# Nanobody variants against bacterial RNA polymerase subunit sigma-24

Target, RNA polymerase subunit sigma-24: MRQRTGCEHRRGGNGQPSPGRFNTTRWSVVLSCADSGIESAAAHDALSELCKTYWRPIFAYICRRGHSIQDAEDLTQDFFASLLQGPLLQRADPERGRFRSLLLKALQDFLGHTSEKRDAHKRGGGVKFVSWDDWMAEAPSQLSISPQALSSWSPEQLFDLRWAATVVEQALRHLREECASKRRLRLFETLSLYLATDRADVSYHNLATTLGIAESAVKKQLHNLRRRYRWLICEEVAQTLENPSDVESEIRYLCATLAAGAEAA

Starting nanobody binder, numbered sequentially: EVQLVESGGGVVQPGGSLRLSCAASGFSIRFEEMYWYRQAAGIERELIASILFIGLATYVDSVKGRFTISRDNSENTMYLQMNSLRAEDTGLYYCATNLFRFLILRTVWGQGTLVTVSS

Here is the predicted structure of the unmutated complex.
């Protein structure tokens, strides 16, 4: 997906700045409280929402590390409990400005510590052979991840891929909610299939017939939905970054990751 | 082929209880966030409860403490336990999920099950 930089927050001019979204992101609230050494209710709420949103990358990573689906469920819950009960950001970390990076590092540390306990409990036995086959049988179409990526990518690459998929899913969910609140849900359900489709692949005639409106109205509506969709992607990414100037580069990375690893239609 | 089917609706007195079921076919609910919506006459559908794969549930304020969402992955079925029912809980109850296939959002709805709370 090729993206323009139209999502940046700009001061002055004829455009209204987007108040609050880039000035006080959920992640910046968490980081601010961690730097002061005192956690607030707002920081806990913001972290909780981020964890609830981005649980699937964690689960996918754990599965790719060779855990059974049941063990991965337990480990995911234990990991979130650990994060929500303890200080998330007591350590200096050069990747601190991206929630994705810090979360992955915390997950790696959590699994290393947990694996040491399990290995000692099992008298130093190796990890059982990967139960990846159960995952591969069940998950690929439901996680938007190609079978090639599931079988050949590293746990870290799969985490990033699933993260990127989550960003898109959240943006689509928010777009759907906006359309529903404006009594335009049928429009969304019909046009959402074409939000990322190249212009040449869209049959405006067929869509106009389906929606009972003119082709020019379909073009306008799809254009407006695409603009809103891109904006919502920017907003979702910004919620996970300390520095708003990093939004464009993060989106470019996530789009490239999706293009390389997502299940093709 | 992908389908959600609700059951368990009926007529109940205020203060009573009902348990709704949402049976899924054509996909596994194990990896999906599942939702309950309700629709009162003349009102748009409203989200009332959701449950994540990892067991985290959320509720709107009007049902907190009275409704409990749960799932049984082995039966591929989601449930809504509704206690202390009130007349304003009357409506058509839908289960739903958002399926992301090839990064395309497809919202799947059940047909709905009617709950009537009246004396």
């Amino acid at each position: 997906m090729r993206q323009r930089t139209g999502c940046e927050h700009r001061r002055g001019g004829n455009g209204q700045p987007s108040p609050g979204r880039f000035n006080t992101t959920r992640w910046s609230v968490v980081l601010s409280c961690a730097d002061s050494g005192i956690e607030s209710a707002a920081a806990h709420d913001a972290l909780s929402e981020l964890c609830k949103t981005y649980w699937r990358p964690i689960f996918a990573y754990i599965c790719r590390r060779g855990h059974s689906i049941q063990d991965a469920e337990d480990l995911t819950q234990d990991f979130f409990a650990s994060l929500l009960q303890g200080p998330l950001l007591q350590r200096a970390d050069p990747e601190r400005g991206r929630f994705r990076s810090l979360l992955l590092k915390a997950l790696q540390d959590f699994l290393g510590h947990t694996s040491e306990k399990r290995d000692a409990h099992k008298r130093g036995g190796g990890v059982k052979f990967v139960s990846w086959d159960d995952w591969m049988a069940e998950a690929p179409s439901q996680l938007s991840i190609s079978p090639q990526a599931l079988s050949s990518w590293s746990p870290e690459q799969l985490f990033d891929l699933r993260w990127a998929a989550t960003v898109v899913e959240q943006a689509l969910r928010h777009l759907r909610e906006e359309c529903a609140s404006k009594r335009r849900l049928r429009l969304f359900e019909t046009l959402s299939l074409y939000l990322a489709t190249d212009r040449a692949d869209v049959s405006y005639h067929n869509l106009a017939t389906t929606l009972g409106i003119a082709e020019s109205a379909v073009k306008k509506q799809l254009h407006n939905l695409r603009r809103r969709y891109r904006w919502l992607i920017c907003e979702e990414v910004a919620q996970t970054l300390e520095n708003p100037s990093d939004v464009e580069s993060e989106i470019r990375y996530l789009c490239a990751t999706l293009a390389a690893g997502a299940e093709a239609a | 082929e992908v389908q959600l089917v609700e059951s368990g609706g009926g007529v109940v007195q205020p203060g009573g209880s009902l348990r709704l079921s949402c049976a899924a076919s054509g996909f596994s609910i194990r990896f999906e966030e599942m939702y309950w919506y309700r629709q009162a006459a003349g009102i748009e559908r409203e989200l009332i409860a959701s449950i994540l794969f990892i067991g985290l549930a959320t509720y709107v304020d009007s049902v907190k403490g009275r409704f409990t969402i749960s799932r049984d992955n082995s039966e591929n079925t989601m449930y809504l336990q509704m206690n202390s029912l009130r007349a304003e809980d009357t409506g058509l109850y839908y289960c739903a999920t958002n399926l992301f296939r090839f990064l395309i959002l497809r919202t799947v709805w059940g047909q709905g099950t009617l709950v009537t709370v009246s004396s």

All structures and changes in binding were computed predictions, and none was checked by experiment.

## N98D

Predicted affinity rose sharply with N98D in the binder's CDR3. The starting design could not be placed reliably on the target, whereas D98 formed salt bridges with the target's helical residues R173 and R176. Replacing a neutral amide with a similarly sized carboxylate probably anchored the loop to this positive pair. The candidate became the baseline.

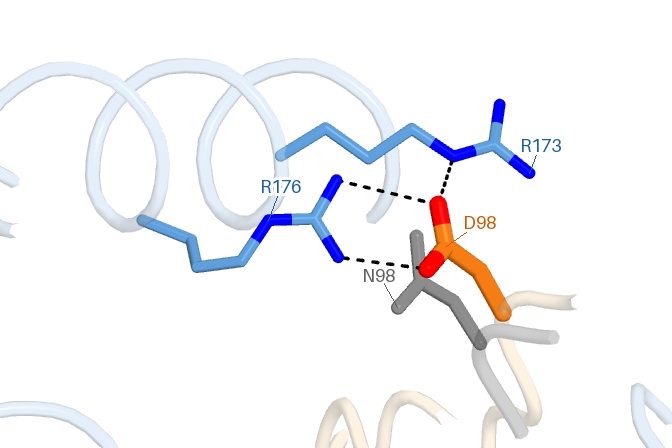
N98D beside target R173 and R176, with the old side chain gray, the new one orange and target residues blue. Dashes in these pictures mark polar contacts in a single prediction; a bond that most other predictions lack is treated as absent in the text.

## F102N/I104V

The CDR3 mutations F102N/I104V raised predicted affinity. F102 had rested against target S144 and A265. N102 kept the A265 contact, hydrogen-bonded to the side chain and backbone of S144, and paired its backbone with that of target Q142. V104 lay against target L193, as I104 had, while binder R30 lost a hydrogen bond to target Q70. A small amide seemed to suit the polar target loop, although neither mutation was tested alone. Both were carried forward.

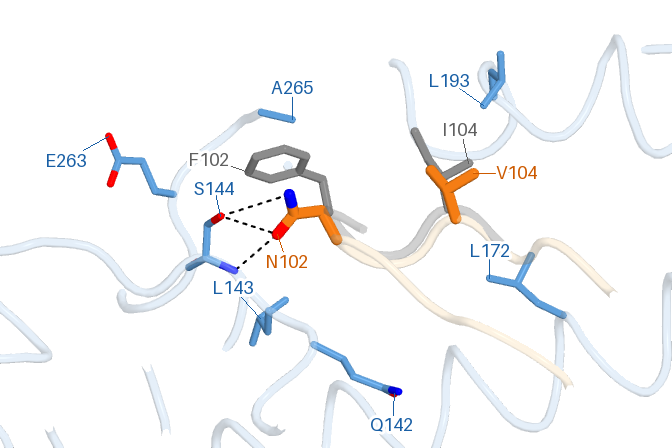
F102N/I104V with target Q142, S144, L193 and A265.

## F53P/R101N

With F53P in CDR2 and R101N in CDR3, predicted affinity rose. F53 had contacted target W55, F59, E73 and T76, of which proline kept only W55. Binder residue 101 merely grazed the target before and after. Elsewhere, framework E44 gained a salt bridge to target R183, and binder L56 left target K52. Proline may have stiffened CDR2, but the local contacts did not explain the gain. Both mutations joined the baseline.

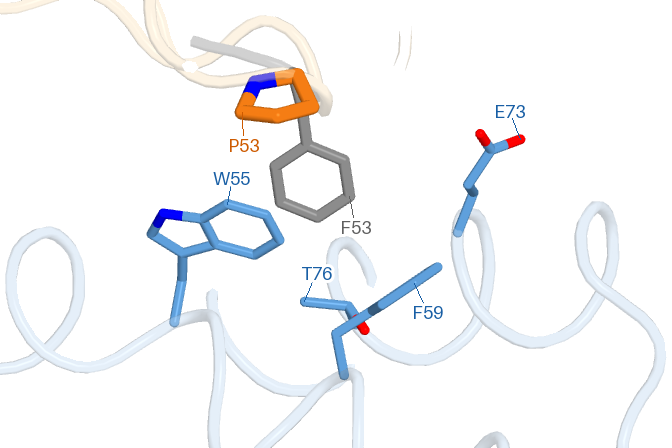
F53P with target W55, F59, E73 and T76.

## D98W/N102Y

Predicted affinity fell steeply for D98W/N102Y in CDR3. W98 lay against target R173 and R176 without the aspartate's salt bridges. Y102 touched target A262 in place of the hydrogen bonds to Q142 and S144, and the binder shifted position. Aromatic bulk apparently could not replace these polar interactions, and the baseline was kept.

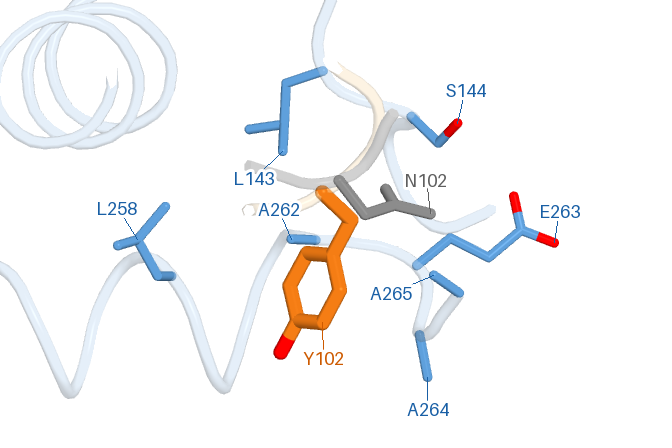
N102Y with target L143, S144 and A262.

## E33I/F100V

Combining E33I in CDR1 with F100V in CDR3 caused a large fall in predicted affinity. I33 lost the glutamate's salt bridge to target R173. V100 preserved the backbone hydrogen bonds to target S141 and Q142, but where the phenyl ring had covered target E169, L172 and R173, valine reached only E169. Either loss could have mattered, and neither mutation was retained.

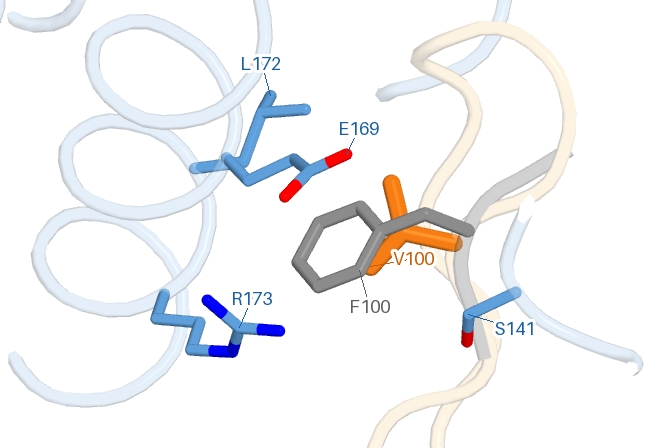
F100V with target S141, E169, L172 and R173.

## F100S/L103W

The CDR3 candidate F100S/L103W fell far below the baseline in predicted affinity and was set aside. S100 kept only the contact with target E169, losing even its backbone hydrogen bonds. L103 had nestled among target L143, A165, V168 and L258, whereas W103 met only V168 in an altered binding orientation. Serine was plausibly too small for its site and tryptophan too large for its own.

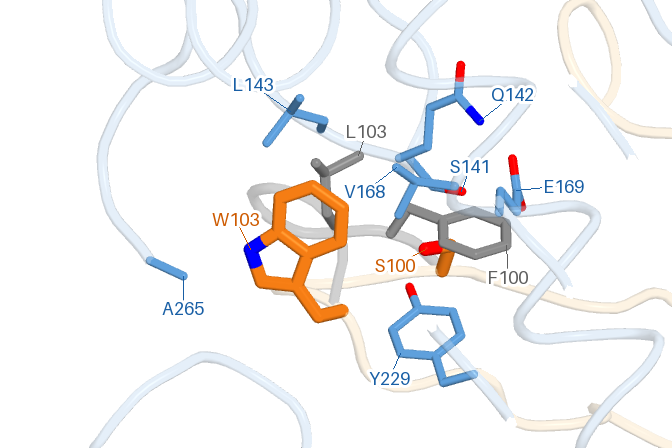
F100S/L103W with target S141, Q142, L143, V168 and E169.

## E32Y/I54N

E32Y in CDR1 and I54N in CDR2 together lowered predicted affinity greatly. E32 had formed a salt bridge with target R56, touched P140 and hydrogen-bonded to S141; tyrosine simply leaned on target Q142. I54 had packed against target T76 and F80 and made a backbone hydrogen bond to Q77, while asparagine scarcely reached that helix. The candidate thus gave up both a polar network and a hydrophobic contact, and the baseline stood.

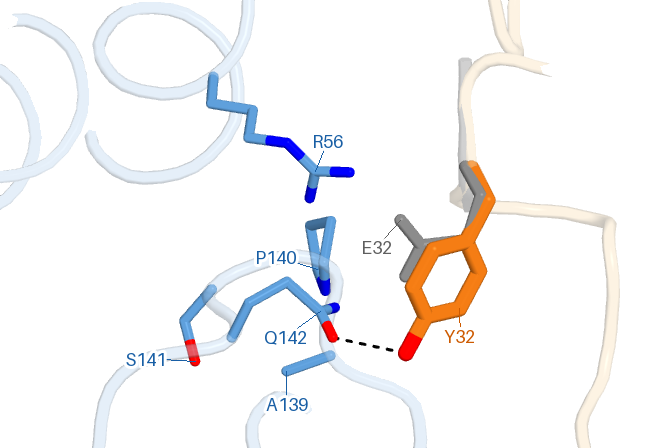
E32Y with target R56, P140, S141 and Q142.

## D98S/F100V

A steep fall in predicted affinity followed D98S/F100V in CDR3. S98 made a backbone hydrogen bond to target R173 but had no charge to offer either arginine, and V100 again fell short of target L172 and R173. Binder E33 and Y35 also lost their bonds to R173, suggesting that the contacts around this arginine depended on one another. The pair was dropped.

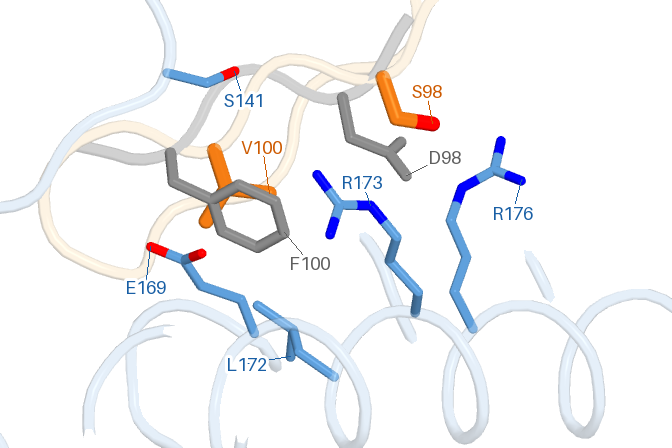
D98S/F100V with target E169, L172, R173 and R176.

## Y35Q/D98Q

For Y35Q in CDR1 with D98Q in CDR3, predicted affinity fell sharply. Y35 had hydrogen-bonded to target R173, whereas the shorter Q35 found no lasting partner. Q98 hydrogen-bonded to R173 and touched target R176, but both salt bridges were gone. Neutral polarity seemed a poor substitute for charge, though the loss at position 35 may have shared the blame. The baseline was unchanged.

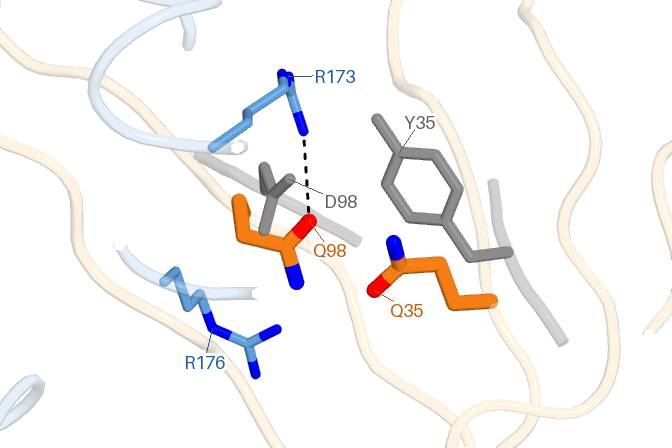
Y35Q/D98Q with target R173 and R176.

## L56I/T107Y

Predicted affinity dropped substantially with L56I in CDR2 and T107Y in CDR3. I56 contacted target F80 just as leucine had. Y107 rested against target R176 without the threonine's hydrogen bond, and CDR1 lost contacts with target P140 and S141. The bulkier tyrosine may have disturbed the fit, but its effect could not be separated from that of L56I. Neither was kept.

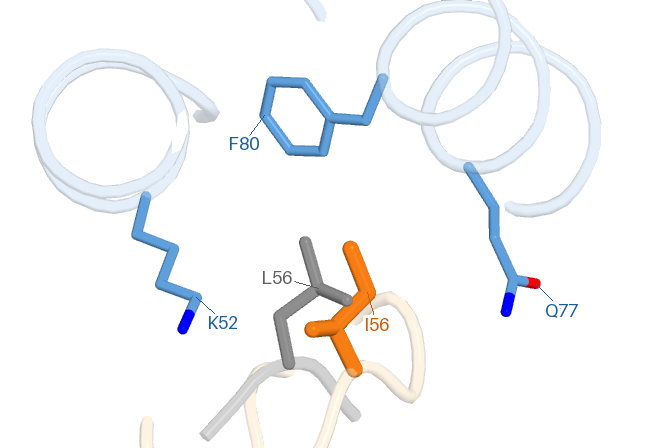
L56I with target K52, Q77 and F80.

## F31I/A57D

F31I in CDR1, paired with A57D in CDR2, lowered predicted affinity. I31 kept the phenylalanine's contacts with target F59, E138 and A139 and added P140, but lost I69, W135 and a backbone hydrogen bond to R56. The backbone of A57 had bonded to target K52, whereas D57 made no stable contact, so a nearby lysine did not guarantee a salt bridge. The baseline remained in place.

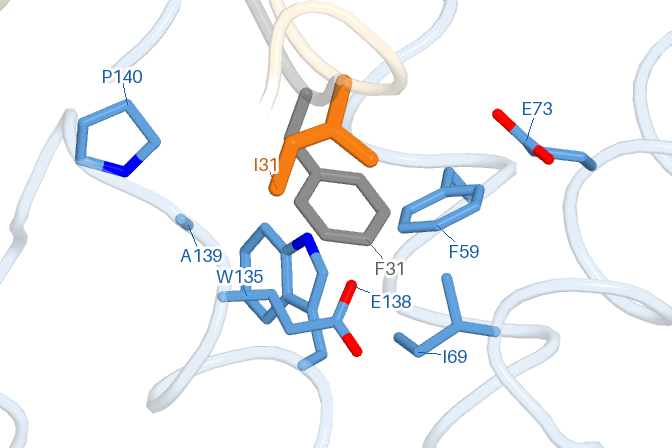
F31I with target F59, I69, W135, E138, A139 and P140.

## D98K

The single CDR3 mutation D98K sent predicted affinity far down, and no reliable complex could be modelled. Lysine put a positive charge where aspartate had paired with target R173 and R176, making repulsion a likely cause. This agreed with the poorer results for candidates carrying asparagine, tryptophan, serine or glutamine here. D98 was retained.

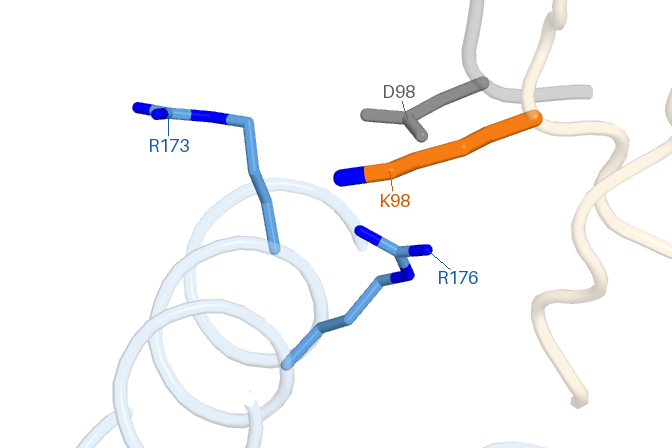
D98K with target R173 and R176.

## L105D/T107Y

Predicted affinity fell heavily for L105D/T107Y in CDR3, and the binder's placement became uncertain. In the baseline, L105 packed against target L172, R176 and F188, and T107 hydrogen-bonded to R176. Burying a carboxylate on that largely hydrophobic patch may have been costly despite the arginine, but there were no dependable new contacts to confirm this. The candidate was discarded.

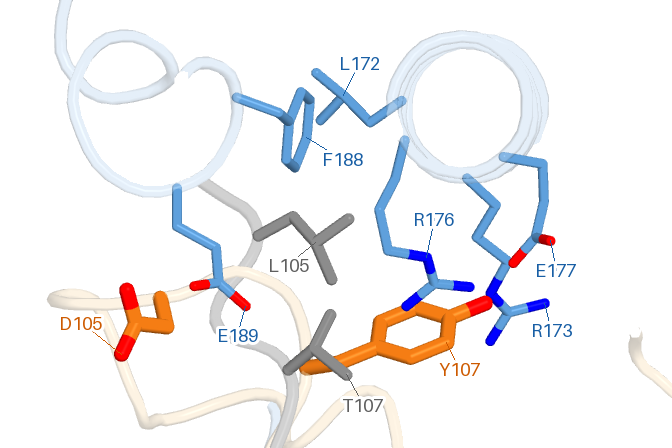
L105D/T107Y laid onto the baseline's pose, with target L172, R176 and F188.

## F100N

On its own, F100N in CDR3 produced a large fall in predicted affinity. N100 kept the backbone pairing with target Q142 and gained a hydrogen bond to E169, but no longer covered L172 or R173. Binder R30 and E32 also lost salt bridges to target E138 and R56, respectively. As with valine and serine, the smaller side chain apparently could not replace the ring's broad packing surface. F100 stayed.

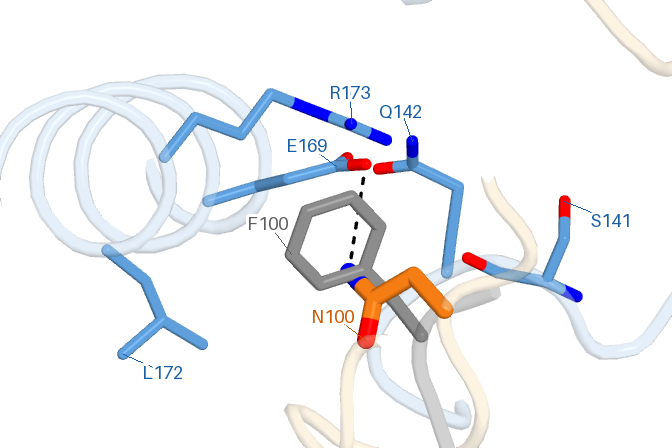
F100N with target S141, Q142, E169, L172 and R173.

## P53A

P53A in CDR2 reduced predicted affinity sharply and was not adopted. Alanine touched target W55 as proline had, so the direct contact did not account for the fall. However, binder L52 lost target W55, binder I54 lost target T76, and binder F31 lost target I69. Proline's constrained backbone may have positioned its neighbours, which would also fit the earlier rise when it replaced the larger phenylalanine.

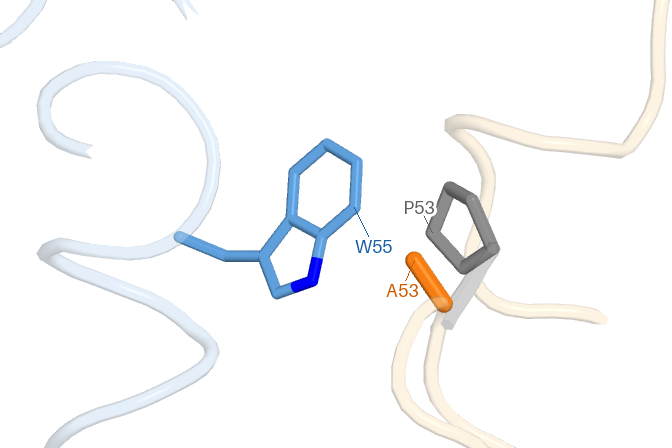
P53A with target W55.

## The best design: F53P/N98D/R101N/F102N/I104V

The highest-ranked candidate carried these five mutations, and its predicted affinity stood far above that of the starting nanobody.

Final sequence: EVQLVESGGGVVQPGGSLRLSCAASGFSIRFEEMYWYRQAAGIERELIASILPIGLATYVDSVKGRFTISRDNSENTMYLQMNSLRAEDTGLYYCATDLFNNLVLRTVWGQGTLVTVSS

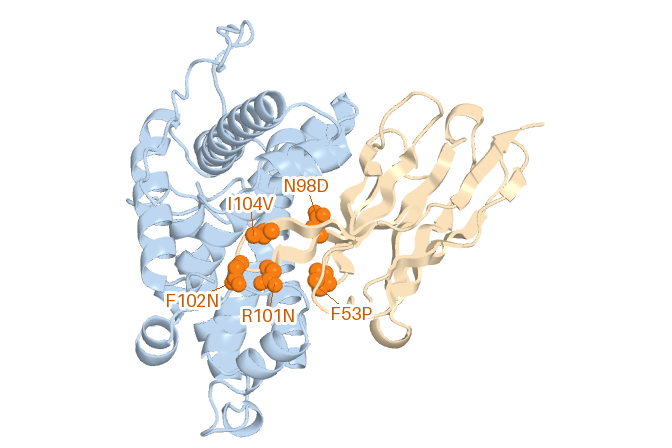
The whole final complex, with the target pale blue, the binder pale orange and side chains that differ from the start as orange spheres.

## What the predictions favored

The predictions favored an acidic anchor facing target R173 and R176. Binder D98 supplied it, accompanied by a salt bridge from E33 and hydrogen bonds from Y35 and T107. Beside it, the preferred CDR3 offered fitted hydrophobic side chains: aromatic F100 across target E169, L172 and R173, L103 near target V168 and L258, and L105 against target L172 and F188.

Along the target loop from S141 to S144, the favored design used the hydrogen-bonding side chains of E32 and N102, with E32 also pairing with target R56. Binder F31 and I54 provided further nonpolar packing, and proline was preferred at position 53, probably for loop shape. Single mutations supported D98, F100 and P53 directly; the other preferences rested on paired changes.

The changes to avoid, on these predictions, were neutralizing or reversing the charge at binder position 98, shrinking F100 and replacing P53 with alanine. Candidates also fared poorly when they put large aromatics in place of polar bonding residues, crowded the L103 site, or introduced polar groups at positions 54 and 105.